The target is a bacterial Gfo/Idh/MocA-like oxidoreductase N-terminal domain-containing protein, and the sequence used here may be just one domain of it. The site is a largely hydrophobic surface made of helices, with neighboring strands and loops.

Target sequence: MRKITILMIGLGRIGGKFYEQFTQMNSENIEIIGISEPNRDNPLLDDAQDRGIPNFPDFEEALDQFGSEIDIIMDTSNRAELKQAIRQALQERKNQHTVLVPMVVDYLMWYLLPGSEAIPQSHHENIGY

Starting design, a 63-residue minibinder: SIFVFILSLDYNNREDRDSVRAFADFVEDNAPGGRIDEAAMERRRREDPNVRRFVDRMRAFQQ

The two are predicted to dock like this:
């Protein structure tokens, strides 16, 4: 099984949990090759630096550097504007390989994380593809 | 792992999207914190073709 490479956009409450899970799994099948976290005070940036994972406060810089080396973009924000900007940036670069993870996949994986709490009744307003 | 399986699906494919959505609904109700009740999963697998598709593919992937 080849490694699935991930660009994590945002290391907030939800994205940070995925970052921790995937970096600590000691898995030969998943690799975070980059993050995009604009908050320079986020403590996970120190961990990313120690692991050699580059941070691109502007996610488009990661797309410029890695291109199709990115298999998956994970964005766990509840912001349709960001997801649209990501799709547009991929289209502008003619990247037909990289996949933005749909919101429903973020929620499924969240519920499968050890110790996760149920996300309250929000139903994540746009659980579409 | 189940995460590798989930991340390997084709999200442009309707069957894959439907199977993920059905399984997400099941997990939300029946597996808080990632601890899946196997008996409940087996019942839902028999009752819902989309859950069956997800579960059967997941099991094959993990072998």
């Amino acid at each position: 099984m080849r490694k699935i490479t991930i660009l994590m956009i945002g290391l907030g409450r939800i994205g940070g949990k995925f970052y921790e899970q995937f970096t600590q799994m000691n898995s030969e099948n998943i690799e975070i090759i980059g993050i995009s976290e604009p908050n320079r005070d986020n403590p996970l940036l120190d961990d990313a630096q120690d692991r050699g994972i580059p941070n691109f406060p502007d996610f488009e810089e990661a797309l410029d550097q890695f291109g199709s080396e990115i298999d998956i973009i994970m964005d766990t924000s509840n912001r349709a504007e960001l997801k649209q900007a990501i799709r547009q940036a991929l289209q502008e670069r003619k990247n037909q390989h990289t996949v933005l993870v749909p919101m429903v996949v973020d929620y499924l994986m969240w519920y499968l994380l050890p110790g996760s709490e149920a996300i309250p009744q929000s139903h994540h307003e746009n659980i579409g593809y | 792992s189940i995460f590798v399986f989930i991340l390997s699906l084709d999200y442009n494919n309707r069957e894959d999207r439907d199977s993920v959505r059905a399984f997400a609904d099941f997990v939300e109700d029946n597996a808080p914190g990632g601890r899946i009740d196997e008996a409940a999963m087996e019942r839902r697998r028999r009752e819902d073709p989309n859950v069956r598709r997800f579960v059967d593919r997941m099991r094959a992937f993990q072998q």

At the outset, the binder's first two helices lie against a target helix carrying Val105, Leu108, Met109, Tyr111 and Leu112. All structures here are computed models of the two proteins together, and all outcomes are predictions drawn from them, not measurements. Each mutant is made from, and compared with, the best design so far, called the parent.

Q: What does R21L, in the binder's second helix, do?

A: Predicted binding is essentially unchanged, and the parent stays. Arg21 only grazes the target's Val104, Ile127 and Tyr129. Leucine settles against Val104, but binder Val27 loses its contact with target Leu112, so the gain and loss may cancel.

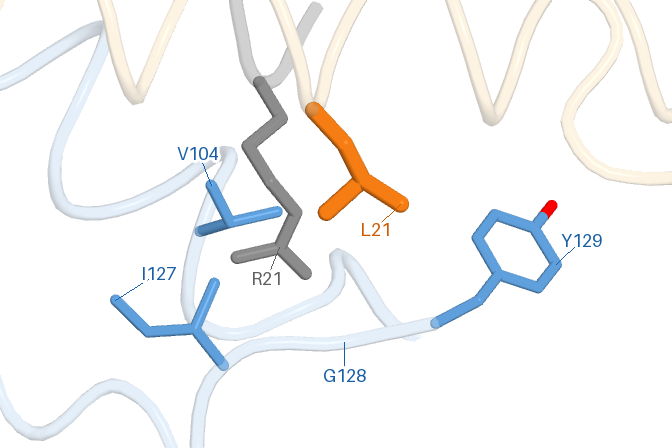
R21L beside target Val104, Ile127 and Tyr129, with the old side chain gray, the new one orange and target residues blue. In every panel, a dashed line is a polar contact in that particular model; some don't hold up in repeat predictions, and the text doesn't count them.

Q: How does I2V+F3V, in the first helix, fare?

A: It scores below the parent and is dropped. Binder Ile2 rests on target Leu112, while Phe3 lies among the target's Gln21, Phe22, Met109, Leu112 and Leu113. The mutant cannot be placed reliably. Valines probably fill this hydrophobic patch less well, though neither replacement is tested alone.

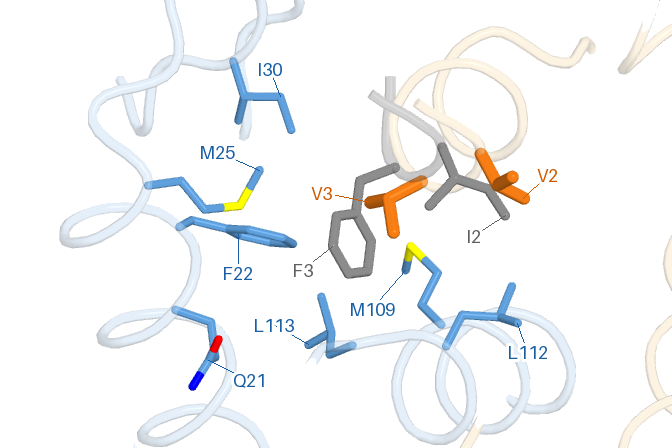
I2V+F3V with target Gln21, Phe22, Met109, Leu112 and Leu113.

Q: What follows from F3T+V4Q, in the same helix?

A: Predicted binding is greatly reduced, and no dependable complex emerges. The binder gives up the Phe3 ring along with Val4, which touches target Met1, Asn29 and Ile30. Polar side chains are plausibly costly to bury on this mostly nonpolar surface, but their separate effects are unknown.

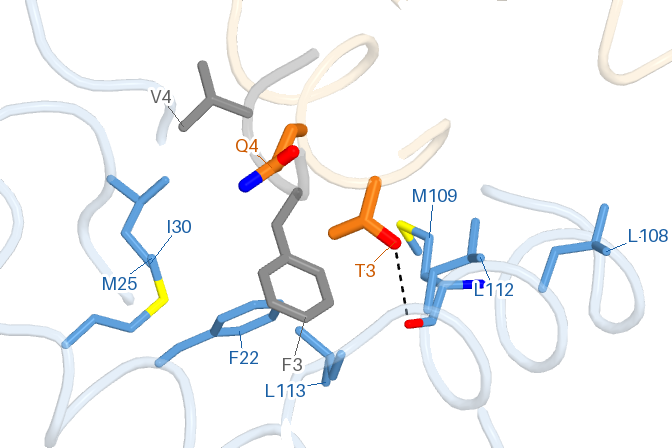
F3T+V4Q with target Phe22, Ile30, Met109 and Leu112.

Q: Does L7F, also in the first helix, change the prediction?

A: The mutant scores about level with the parent and is not kept. Leu7 touches target Met109, and phenylalanine also reaches Ile4, Ile6, Phe22, Ile30, Ile72, Met74 and Val101. Meanwhile, binder Val4 loses target Asn29, and binder Phe61 loses target Met1. A wider reach at one position need not improve the whole interface.

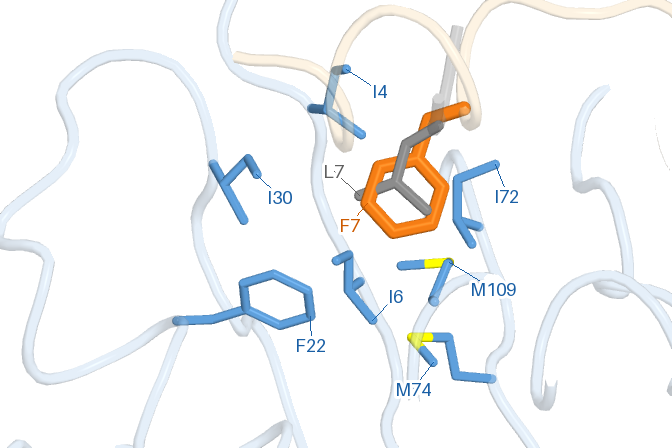
L7F among target Ile4, Ile6, Phe22, Ile30, Ile72, Met74 and Met109.

Q: What about L7I at that position?

A: Predicted binding is reduced. Leucine rests on target Met109, whereas the isoleucine mutant has no trustworthy placement. The two are equal in size and phenylalanine is tolerated, so the likely difficulty is shape: isoleucine branches right beside the helical backbone.

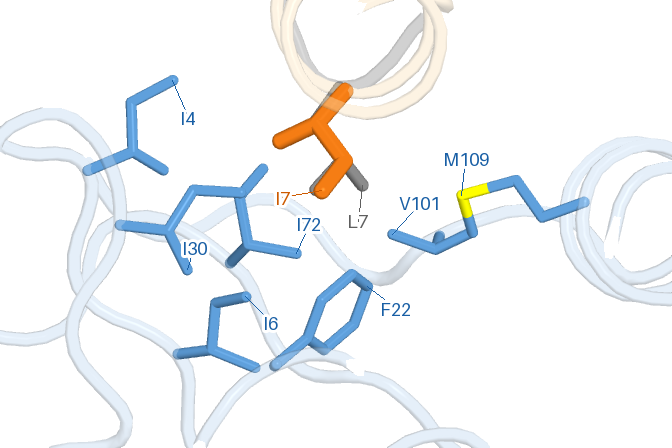
L7I with target Phe22, Ile30, Val101 and Met109.

Q: How does the first helix respond to F3R?

A: This mutant ranks below the parent, and its position on the target is uncertain. The single replacement shows that Phe3 matters in its own right. Arginine presumably suits the target's Phe22, Met109, Leu112 and Leu113 poorly because it brings a charge among nonpolar side chains.

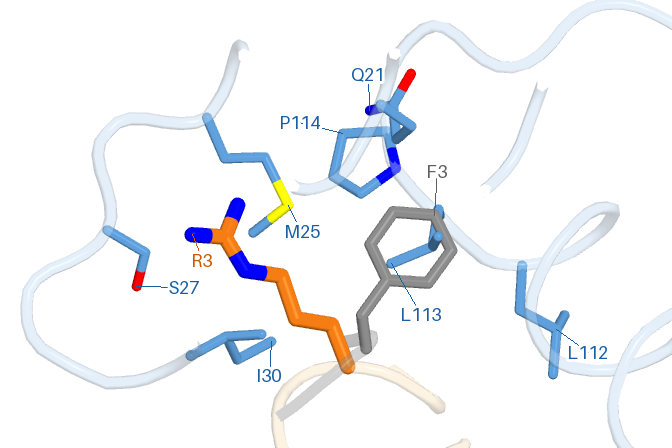
F3R with target Gln21, Met25, Leu112 and Leu113.

Q: What is the effect of I2T, next door?

A: There is little change in predicted binding, so the parent remains. Threonine only brushes target Leu112, against which isoleucine packs, and binder Leu7 picks up target Ile30. Close packing at position 2 appears dispensable.

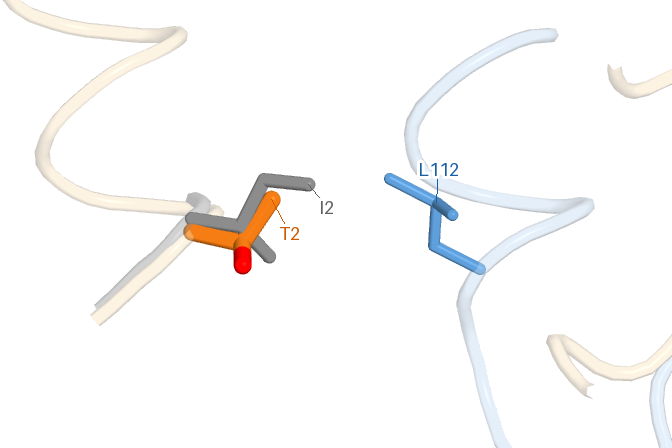
I2T beside target Leu112.

Q: Where does F23Y+I36T, in the second helix and the following loop, rank?

A: It comes out roughly even with the parent and is set aside. Tyr23 lies on target Leu108 just as Phe23 does, while Thr36 gives up a marginal contact with target Leu112. Keeping a ring at position 23 seems to preserve the packing.

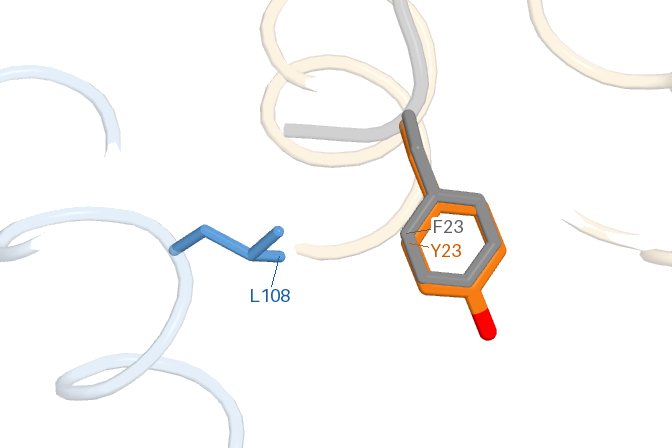
F23Y beside target Leu108.

Q: What happens with R21Y, in the second helix?

A: Predicted binding is improved, and this mutant becomes the parent. In place of arginine's glancing contacts, Tyr21 packs against target Pro102 and Val104. Binder Val20 gains target Val105, although binder Phe54 leaves target Leu108. Since leucine brings no benefit here, the broad ring probably offers something that hydrophobicity alone does not.

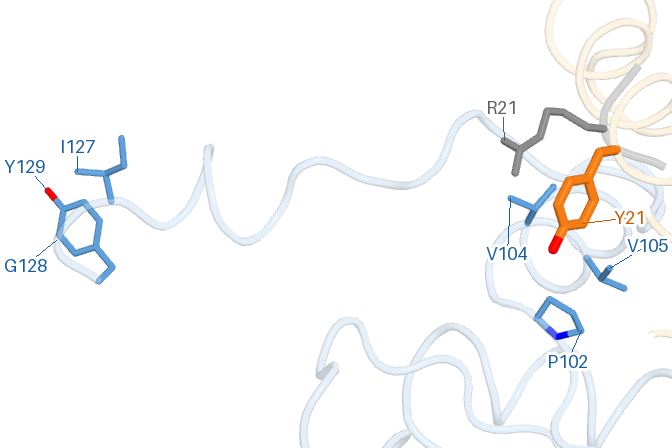
R21Y with target Pro102, Val104, Val105 and Tyr129.

Q: How does E28K, farther along that helix, compare?

A: It scores about the same and is not adopted. Glutamate and lysine both lean on target Tyr111, while binder Val27 loses its contact with that ring. Tolerance of a charge reversal suggests that position 28 packs mainly through the carbon portion of its side chain.

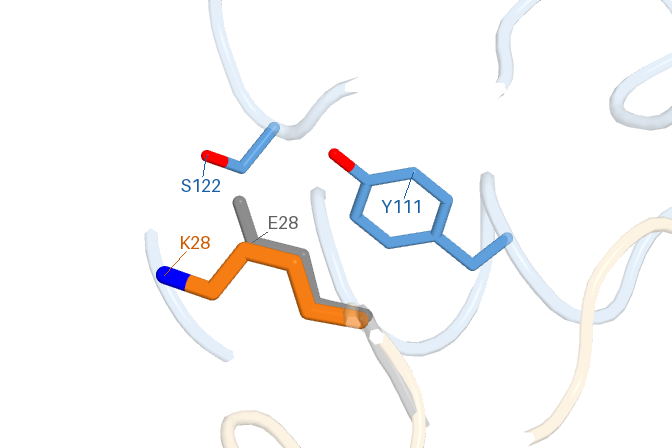
E28K with target Tyr111 and Ser122.

Q: What does Y11M, in the loop after the first helix, do?

A: The mutant scores above the parent and takes its place, carrying Y11M+R21Y. Tyr11 touches target Val99, Pro102 and Val105, and methionine keeps the latter two. Binder Val20 shifts from target Val105 to Val104, and binder Phe54 regains target Leu108. A backbone hydrogen bond from binder Gly34 to target Tyr111 gives way to one from binder Gly33 to target Gly115. The flexible methionine may let the binder seat itself more comfortably.

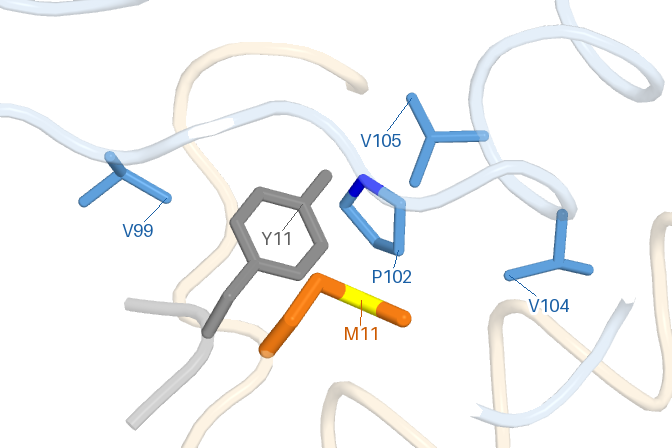
Y11M with target Val99, Pro102, Val104 and Val105.

Q: What comes of V27A, in the second helix?

A: Predicted binding drops sharply. Val27 sits against target Leu108 and Tyr111, and with alanine the model finds no convincing arrangement. A lone methyl group probably leaves a gap in this hydrophobic contact.

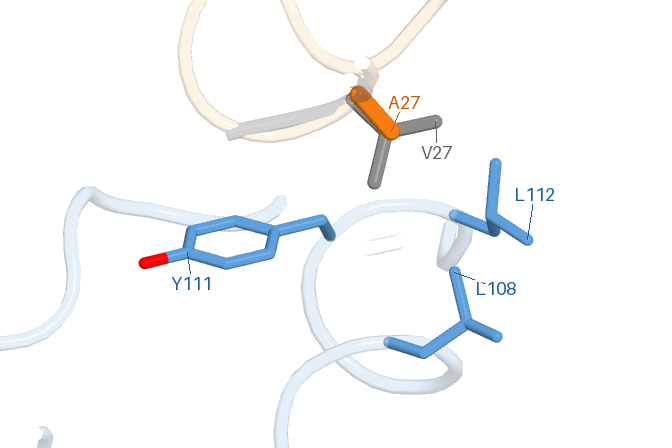
V27A laid onto the parent's pose, with target Leu108, Tyr111 and Leu112.

Q: How does Y21I, in the same helix, turn out?

A: It falls far below the parent. Tyrosine and isoleucine both touch target Val104, so the contacts do not explain the difference. A preference for a flat ring would fit this result and the earlier one with leucine.

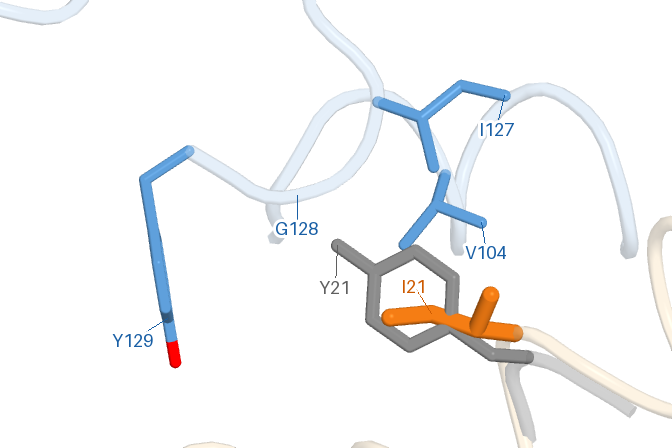
Y21I with target Val104, Ile127 and Tyr129.

Q: What is predicted for I2F+E28Y, spanning the first two helices?

A: Predicted binding is much reduced, with no reliable complex to inspect. In the parent, Ile2 meets target Leu112 and Glu28 meets target Tyr111. Each position has tolerated another replacement, so aromatic bulk may be the problem, but either ring or both could be responsible.

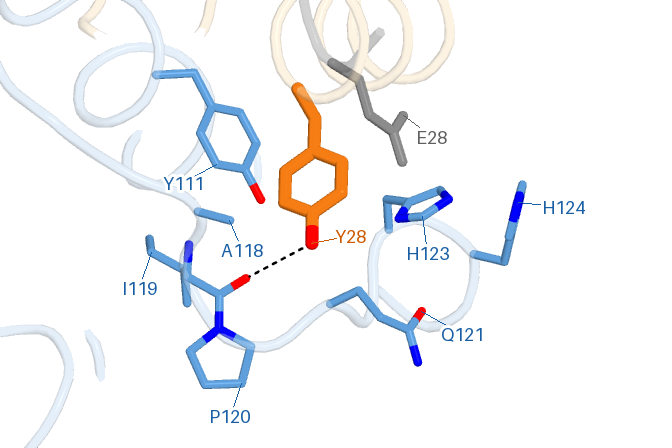
E28Y with target Tyr111, Gln121, His123 and His124.

Q: And A31I, in the loop after the second helix?

A: This mutant scores far below the parent. Alanine and isoleucine alike only skim target Tyr111, leaving the loss unexplained by contacts. The larger, branched side chain might disturb the binder's own loop.

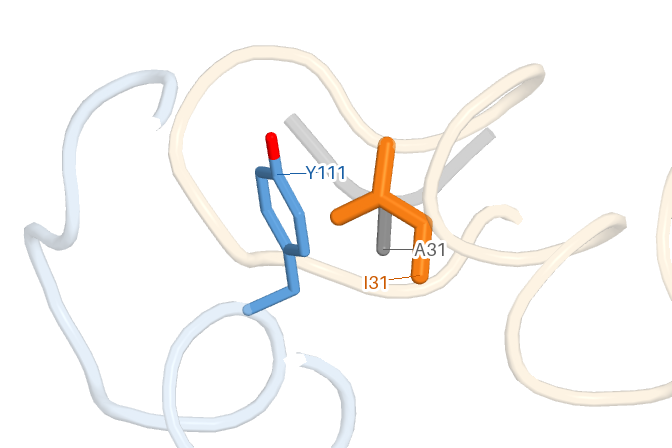
A31I beside target Tyr111.

Q: How does A24H+E28K, in the second helix, fare?

A: Predicted binding improves, and both replacements pass into the new parent. Ala24 reaches only target Leu108, whereas histidine spans Val104, Tyr107, Leu108 and Tyr111. Lys28 keeps target Tyr111 and adds His124. The neutral result for E28K on an earlier parent hints that the histidine ring matters more, but A24H is not tested alone and the two may cooperate.

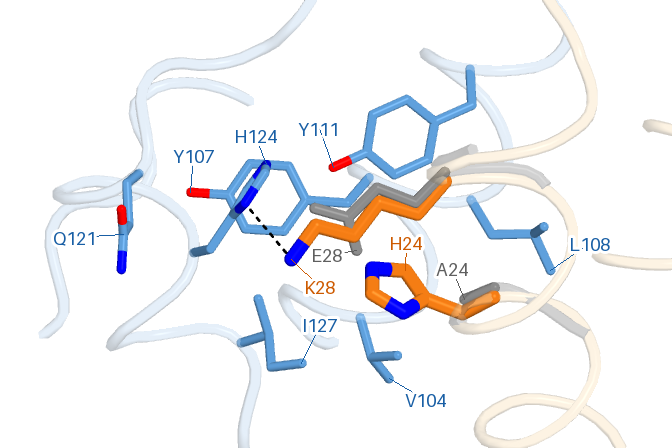
A24H+E28K with target Val104, Tyr107, Leu108, Tyr111 and His124.

Q: What results from L7Y+V20Y, in the first and second helices?

A: A large reduction in predicted binding follows, and the binder's placement becomes doubtful. In the parent, Leu7 contacts target Met109 and Val20 contacts target Val104. Position 7 has accepted phenylalanine, so a buried hydroxyl there or crowding at position 20 are plausible causes that this pair cannot separate.

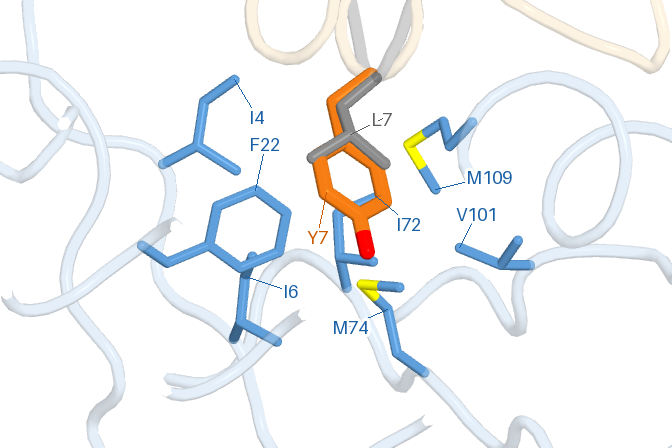
L7Y laid onto the parent's pose, with target Ile4, Ile6, Phe22, Ile72 and Met109.

Q: What does H24Y, in the second helix, do?

A: Predicted binding is about unchanged, so His24 stays. Tyrosine covers the same target residues and adds packing and a hydrogen bond with target His124. However, binder Lys28 loses His124 and binder Val27 loses target Tyr111, which may offset the gain.

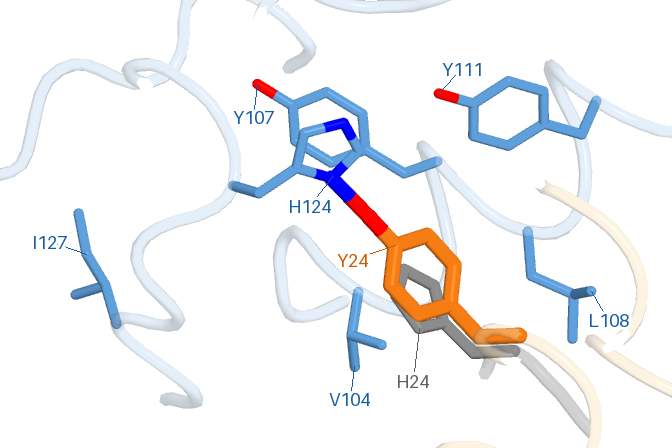
H24Y with target Val104, Tyr107, Leu108, Tyr111 and His124.

The best design overall carries Y11M+R21Y+A24H+E28K. It scores far above the starting design, and its interface is modeled with confidence.

Final sequence: SIFVFILSLDMNNREDRDSVYAFHDFVKDNAPGGRIDEAAMERRRREDPNVRRFVDRMRAFQQ

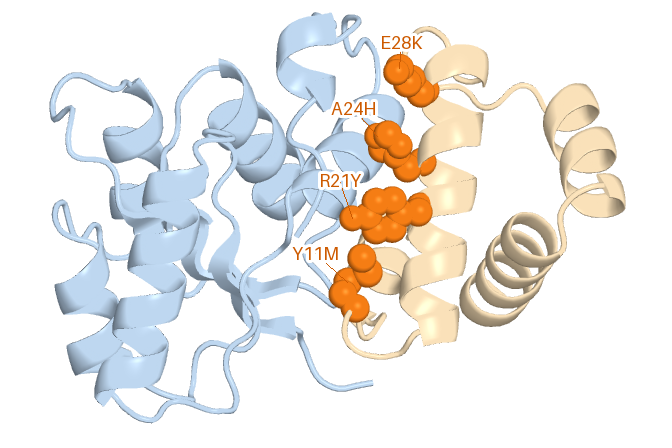
The final complex, with the target pale blue, the binder pale orange and the side chains of Y11M+R21Y+A24H+E28K as orange spheres.

Against this target, the predictions favor a binder that keeps a close hydrophobic fit around target Leu108, Met109 and Leu112. Binder position 3 is best served by phenylalanine, position 7 by leucine or phenylalanine, and position 27 by valine rather than the smaller alanine. Binder Val4, Ile6 and Phe23 add nonpolar packing around them, though their individual importance is not established.

Beyond that core, the predictions favor methionine at binder position 11, against target Pro102 and Val105, and tyrosine at 21, over target Val104. They also favor a ring at 24, either histidine or tyrosine, lying across target Val104, Tyr107, Leu108 and Tyr111, together with lysine at 28.

The single replacements to avoid in the binder are arginine at 3, alanine at 27, and isoleucine at 7, 21 or 31. Also disfavored, though only tested as pairs, are smaller side chains at 2 and 3, polar ones at 3 and 4, and aromatic ones at 2 and 28 or at 7 and 20. Extra contacts or a new hydrogen bond do not by themselves improve predicted binding, so each replacement should be weighed along with what its neighbors lose.